Engineer: The target is a nuclear transport factor 2 family protein from Micrococcales.

Target sequence: MRSTREVLESHLAHRKAGDLEADLAENYQDDVALVSWGEGTGRGKDEIRRRAEVLSSYLGEGAFAYEEVLVEGEVGMLRWTGRAPEVAVRDGVDSFVVRDGLIVAQTIYYSVQETGSGRHRG

Starting minibinder: SSYDERDDFAFRILEISIRYIERQAADRGLSPAERRKLRRRARALLRFLDALPVSSPRLERIKASLMRRLERALARLTQ

Analyst: All structures and mutation outcomes here are computed predictions, not measurements.

Engineer: Does A10I/R23E sacrifice binding strength?

Analyst: Yes, predicted strength drops. On the binder's first helix, Ile10 settles against target Val54, which alanine only grazed, while Glu23 gives up arginine's faint contact with target Glu114. Binder Asp7, Leu52 and Pro53 also let go of target Arg50. An acid near Glu114 may be unwelcome, but neither mutation is tested alone.

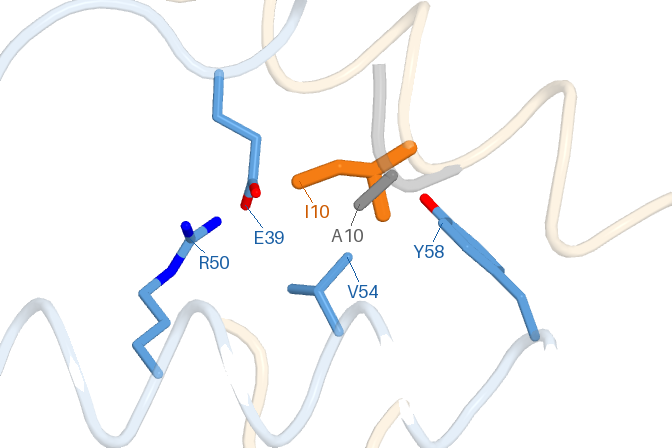
A10I, with the old side chain gray, the new one orange, and target Glu39, Arg50, Val54 and Tyr58 blue. These views use one predicted model apiece and draw its polar contacts as dashes; some don't hold up in repeat predictions, and the text doesn't count them.

Engineer: Would A10E/I13N/R23E/L52Y be a stronger or a weaker candidate?

Analyst: Weaker, the prediction suggests. In the starting binder, Ile13 rests against target Tyr58 and Val112, and loop residue Leu52 against target Arg50. Adding acids opposite an acid-rich surface could hurt, but this design cannot be placed reliably, so its contacts are unknown.

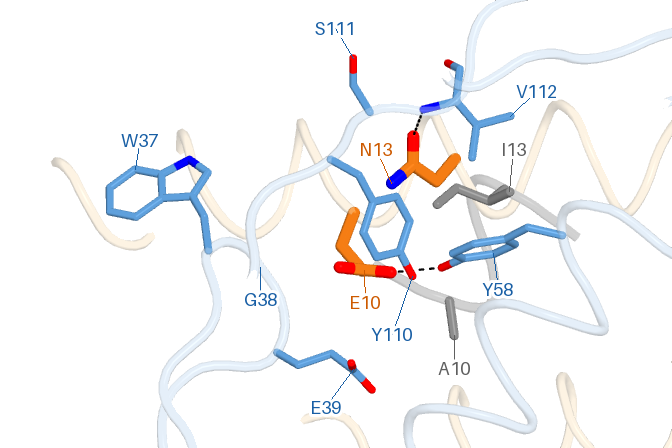
I13N and A10E, with target Glu39, Tyr58, Tyr110 and Val112.

Engineer: What is the net effect of Y20W/D27E/F48Y/L52F?

Analyst: A large predicted loss in binding. Binder Tyr20 originally lies against target Pro85 and Glu86, and Phe48, on the second helix, against target Glu53, Val54 and Ser57. Bulkier aromatics might fit badly there, though no dependable arrangement emerges to confirm it.

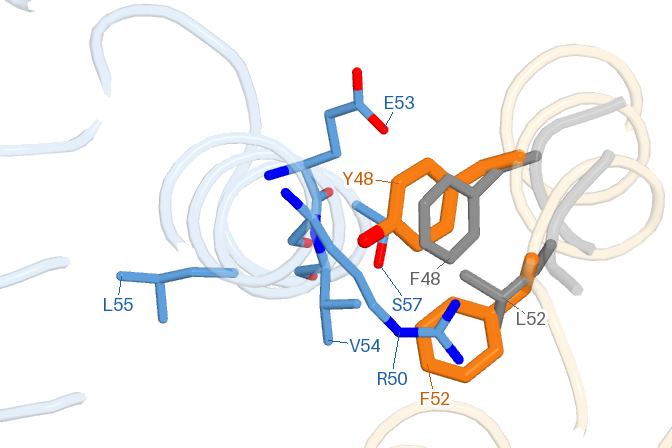
F48Y and L52F laid onto the earlier design's pose, with target Arg50, Glu53, Val54 and Ser57.

Engineer: Might D7Y/F9I/Y20H/L52G bind more poorly?

Analyst: Yes, far poorer binding is expected. Tyrosine cannot keep binder Asp7's salt bridge to target Arg50, and glycine has no side chain to replace Leu52's packing. The binder also loses the Phe9 ring that covered target Gly38, Glu39 and Tyr110. The new geometry is too uncertain to assign blame.

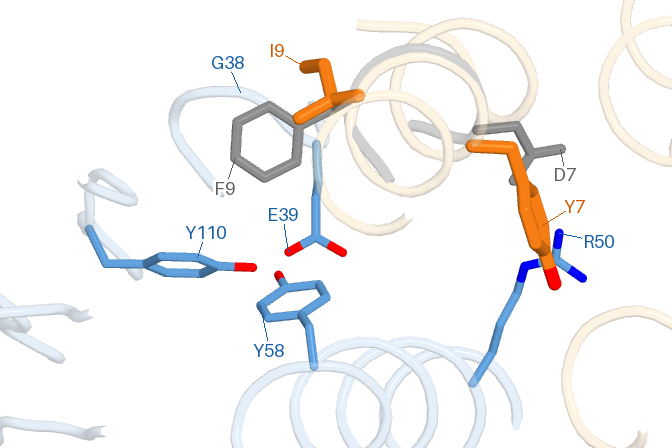
F9I and D7Y laid onto the earlier design's pose, with target Gly38, Glu39, Arg50 and Tyr110.

Engineer: Would R23H/V54P be preferred over the best design so far?

Analyst: No, the starting design is predicted to bind better. Binder Arg23 only brushes target Glu114, and the binder's own Val54 only brushes target Arg50. Proline might distort the binder's loop, but the variant's placement is unclear, and such light contacts explain little.

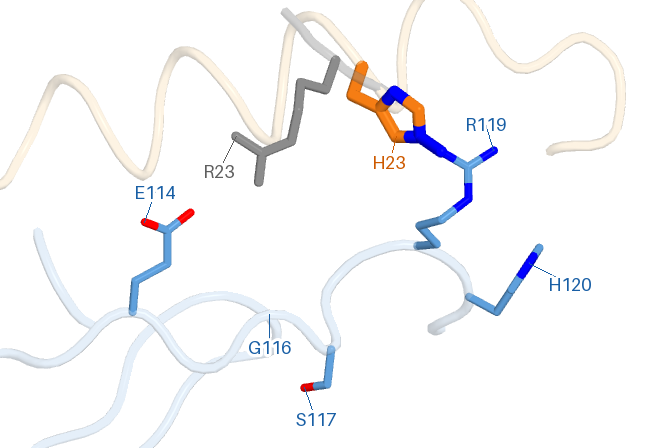
R23H, with target Glu114, Ser117, Arg119 and His120.

Engineer: If I16V/R19Q were made, would binding suffer?

Analyst: Yes, severely, according to the prediction. Binder Ile16 sits against target Val87 and Glu114, and binder Arg19 forms a salt bridge with that glutamate. No trustworthy complex results, but a shorter hydrophobic side chain and a lost charge plausibly loosen this patch.

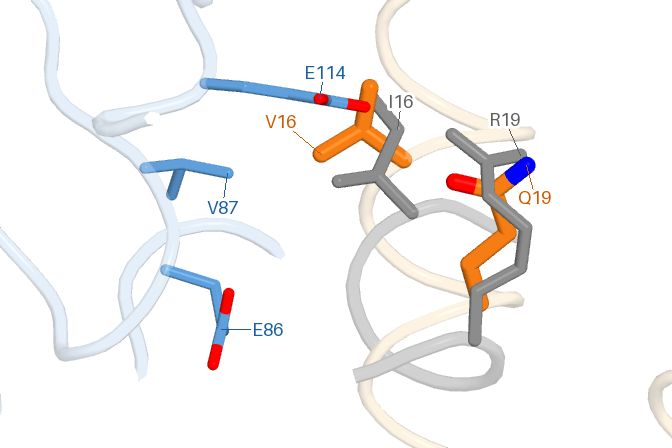
I16V and R19Q, with target Glu86, Val87 and Glu114.

Engineer: Does S2Q/S17I give up binding strength?

Analyst: No, predicted strength improves, and both mutations carry forward. Binder position 17, in the first helix, trades a hydrogen bond to target Glu86 for packing against Tyr58, Glu86 and Val87. Covering that partly hydrophobic patch may outweigh the losses: binder Gln2 drops serine's bond to the target Thr41 backbone, and binder Arg6 and Asp7 lose their salt bridges.

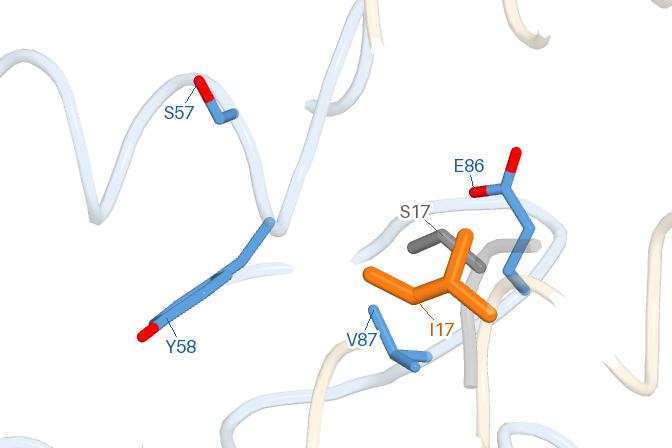
S17I, with target Ser57, Tyr58, Glu86 and Val87.

Engineer: Would adding I13T/L14Q make a stronger or a weaker candidate?

Analyst: Much weaker, as modelled. Binder Thr13 still meets target Tyr58 and Val112, and Gln14 adds a hydrogen bond to Tyr58. Yet the binder shifts, with Phe9, Ile16 and Tyr20 leaving target Tyr110, Val87 and Pro85, respectively. One new bond apparently cannot repay that lost packing.

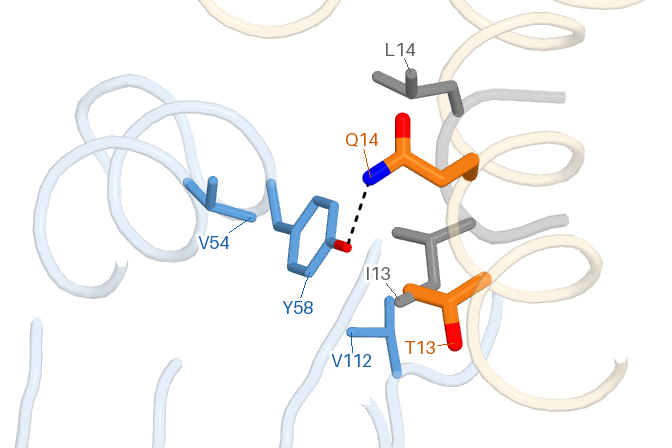
I13T and L14Q, with target Val54, Tyr58 and Val112.

Engineer: What is the net effect of I13N/K37Y on the best design so far?

Analyst: A large predicted gain, so both are kept. Binder Asn13 preserves the packing against target Tyr58 and Val112 and adds a hydrogen bond to Tyr58. On the second helix, where lysine hardly reached target Glu61, Tyr37 lies against target Pro85 and Glu86 and hydrogen bonds to the latter. Both pair packing with a polar bond, and either could drive the gain.

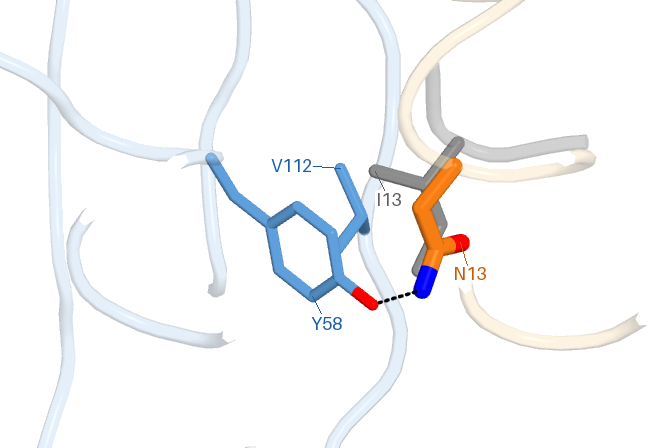
I13N, with target Tyr58 and Val112.

Engineer: Might Q2E/Y20L be expected to bind more poorly?

Analyst: Yes, much poorer binding is expected. Binder Gln2 now hydrogen bonds to target Thr41, and glutamate, lacking the amide donor, loses that hold. Binder Leu20 meets target Glu86 and Val87 instead of Pro85 and Glu86, and the binder moves. The tyrosine ring may help fix its position.

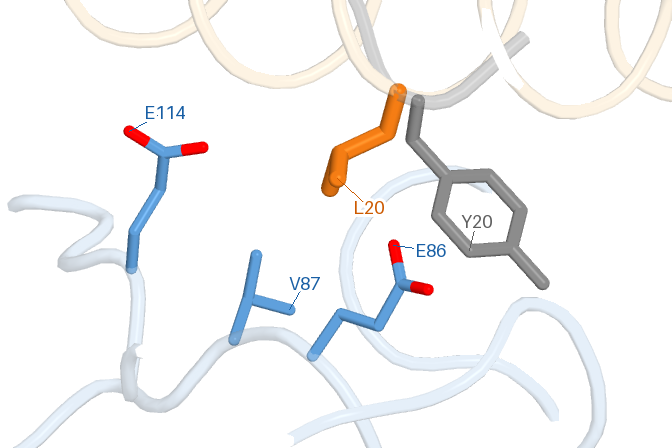
Y20L, with the old binder laid onto the new pose beside target Glu86, Val87 and Glu114.

Engineer: Would A10T/A44S be preferred for engaging the target?

Analyst: No, the best design so far is predicted to bind far better. Binder Ala10 only skims target Val54 and Tyr58, and Ala44 has no lasting contact. The variant has no reliable placement, so contacts don't explain this, although both replacements favor helices less than alanine does.

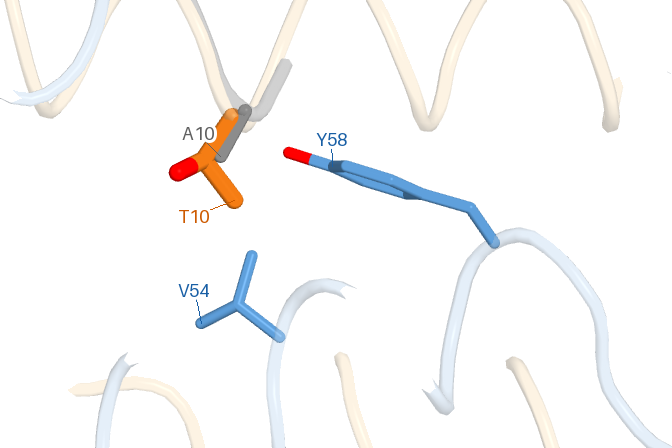
A10T laid onto the earlier design's pose, with target Val54 and Tyr58.

Engineer: Would binding suffer with Q2M/F9N?

Analyst: Yes, it is predicted to. Binder Met2 loses the hydrogen bonds to target Thr41. Binder Asn9 leaves target Gly38 and Glu39 for Trp37 and a bond to the Tyr110 backbone. The binder shifts, and its Arg6 parts from target Glu39 and Glu47. Either mutation could be responsible.

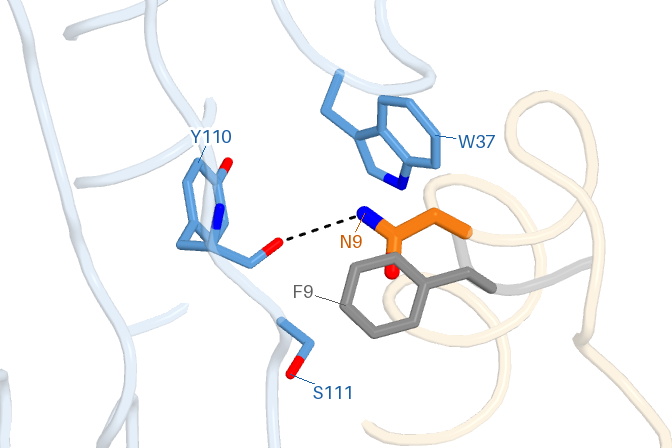
F9N, with the old binder laid onto the new pose beside target Trp37, Tyr110 and Ser111.

Engineer: Does N13W/R19H/Y20V/R40A sacrifice binding strength?

Analyst: Yes, a great deal in the prediction. It removes binder Arg19 and Arg40, which pair with target Glu114 and Glu61, along with the Tyr20 ring. Tryptophan may also be too bulky for Asn13's place beside target Tyr58. That remains inference, since the complex is poorly defined.

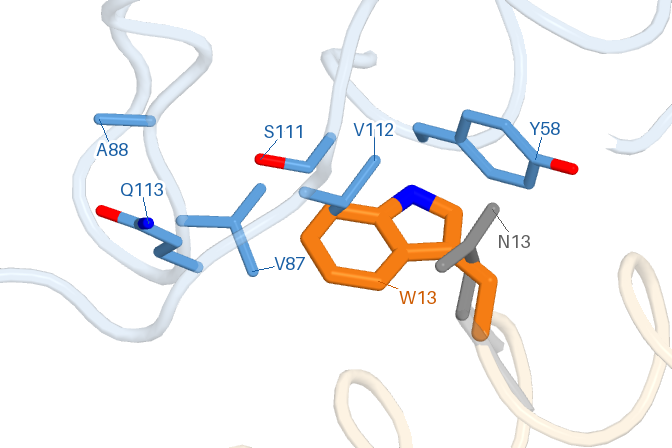
N13W laid onto the earlier design's pose, with target Tyr58, Val87 and Val112.

Engineer: Is I16Y/Y37W a stronger or a weaker candidate?

Analyst: Far weaker, by prediction, and its contacts are unresolved. Tyrosine may crowd binder Ile16's spot against target Val87 and Glu114, while tryptophan may not reproduce binder Tyr37's hydrogen bond to target Glu86.

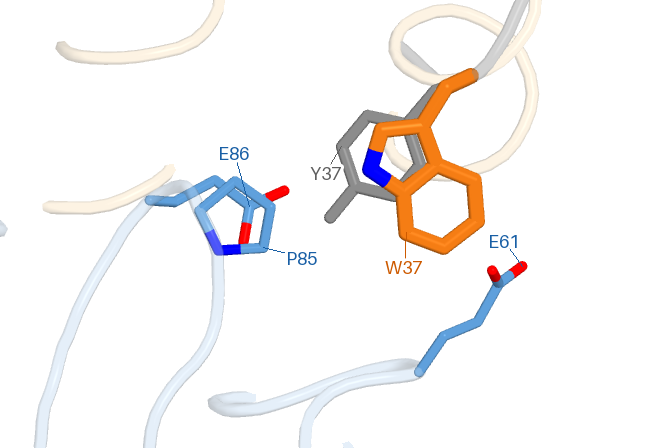
Y37W laid onto the earlier design's pose, with target Glu61, Pro85 and Glu86.

Engineer: What net effect does R6K/F9R/R19K/R23H have?

Analyst: A large computed loss. Binder Lys19 keeps its salt bridge to target Glu114, but His23 loses the one Arg23 now makes. Binder Lys6 and Arg9 abandon target Glu39, the former for Trp37 and the latter for Tyr109 and Ser111. The binder slides, breaking Asn13's bond to target Tyr58, so the new contacts seem to cost established ones.

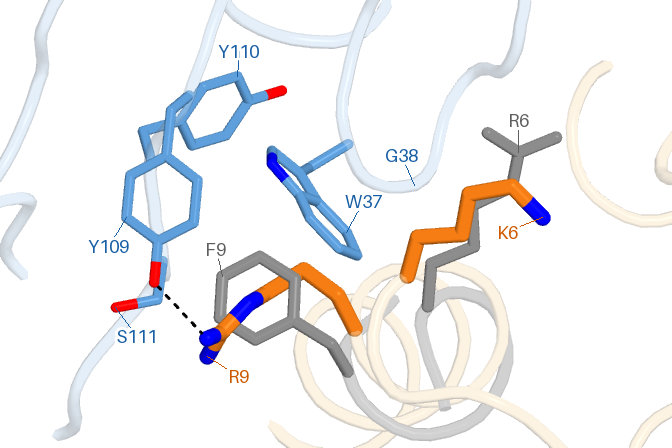
F9R and R6K, with the old binder laid onto the new pose beside target Trp37, Tyr109 and Ser111.

Engineer: Might R6H/A10E bind more poorly?

Analyst: Yes, far poorer binding is expected. Binder His6 touches target Trp37 in place of arginine's contacts with Glu39, Glu47 and Arg50. Binder Glu10 lands near target Glu39, where like charges probably repel. The binder is displaced, and its Tyr20 and Tyr37 lose some packing.

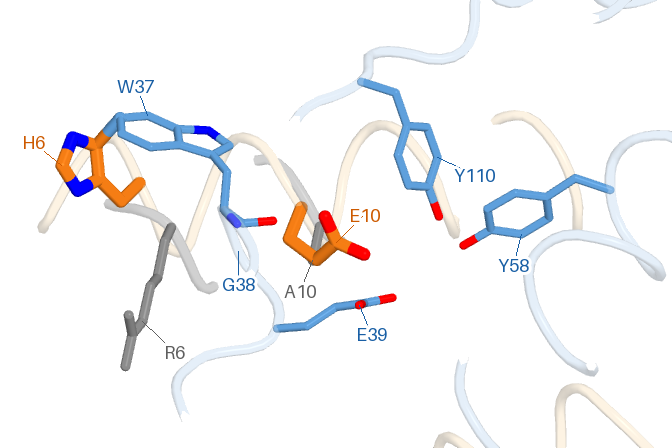
R6H and A10E, with the old binder laid onto the new pose beside target Trp37, Gly38 and Glu39.

Engineer: Would F9N/A10I/I18V/E34D be preferred over the best design so far?

Analyst: Yes, it is predicted to bind better, and all four carry forward. Binder Ile10 rests against target Val54, a hydrophobic match that alanine scarcely reached. Binder Asn9 keeps only target Gly38 from phenylalanine's contacts, while Val18 and Asp34 make no lasting ones. F9N and A10I each appeared in losing designs, so the accompanying sequence evidently matters.

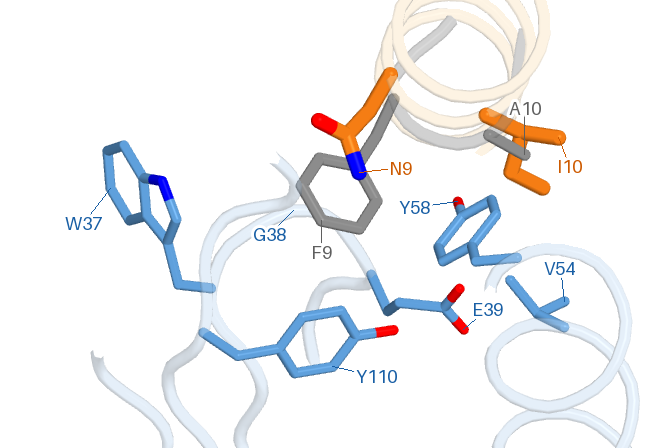
F9N and A10I, with target Gly38, Glu39, Val54 and Tyr110.

Engineer: If Y3A/L52Y were made, would binding suffer?

Analyst: No, predicted binding improves, and both are kept. Neither binder position touches the target consistently, before or after. Binder Asn9 gains a hydrogen bond to the target Gly38 backbone, so the benefit may be indirect.

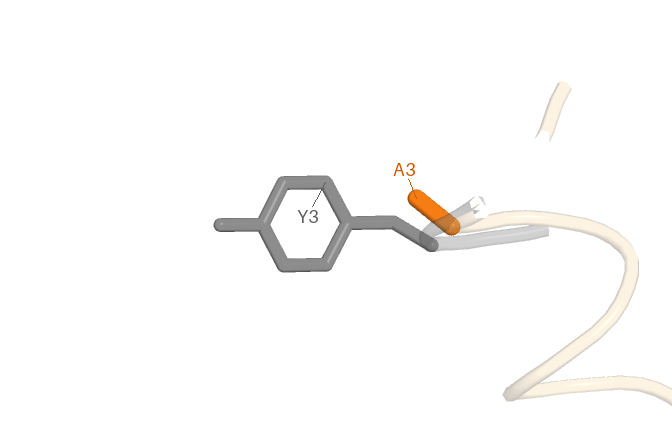
Y3A, with no target residue close enough to be drawn.

Engineer: Which design is best overall?

Analyst: That last one, S2Q/Y3A/F9N/A10I/I13N/S17I/I18V/E34D/K37Y/L52Y. It has a confidently modelled interface and is predicted to bind far better than the start.

Final sequence: SQADERDDNIFRNLEIIVRYIERQAADRGLSPADRRYLRRRARALLRFLDAYPVSSPRLERIKASLMRRLERALARLTQ

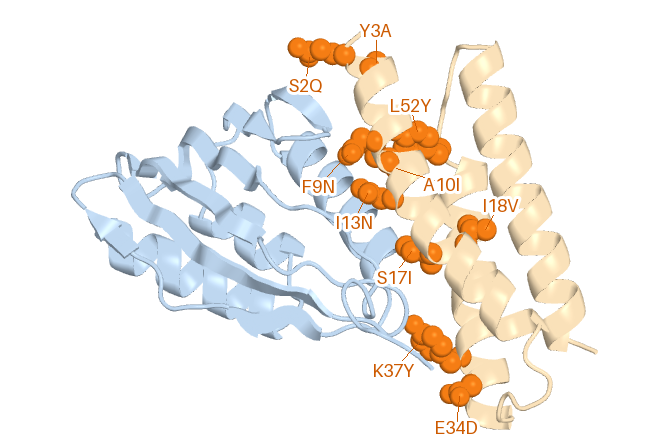
The final complex, with the target pale blue, the binder pale orange and side chains that differ from the start as orange spheres.

Engineer: What does this target want from a binder?

Analyst: The predictions favor aliphatic side chains at binder positions 10, 14, 16 and 17, covering target Val54, Tyr58 and Val87. Small amides fit alongside, with binder Asn13 bonding to target Tyr58 and Asn9 to target Gly38. They also favor tyrosines at binder positions 20 and 37 against target Pro85 and Glu86, and binder Leu45 and Phe48 along the target helix bearing Ser57. Binder arginines 23, 40 and 41 pair with target Glu114, Glu61 and Glu86, while Arg6 rests on target Glu39.

The predictions disfavor designs with acids at binder positions 10 or 23, bulky aromatics at 13 or 16, or replacements for Arg6, Arg19 or Tyr20, as well as new contacts that pull the binder out of place. Because the mutations come in groups, these preferences are firmer for combinations than for any single residue.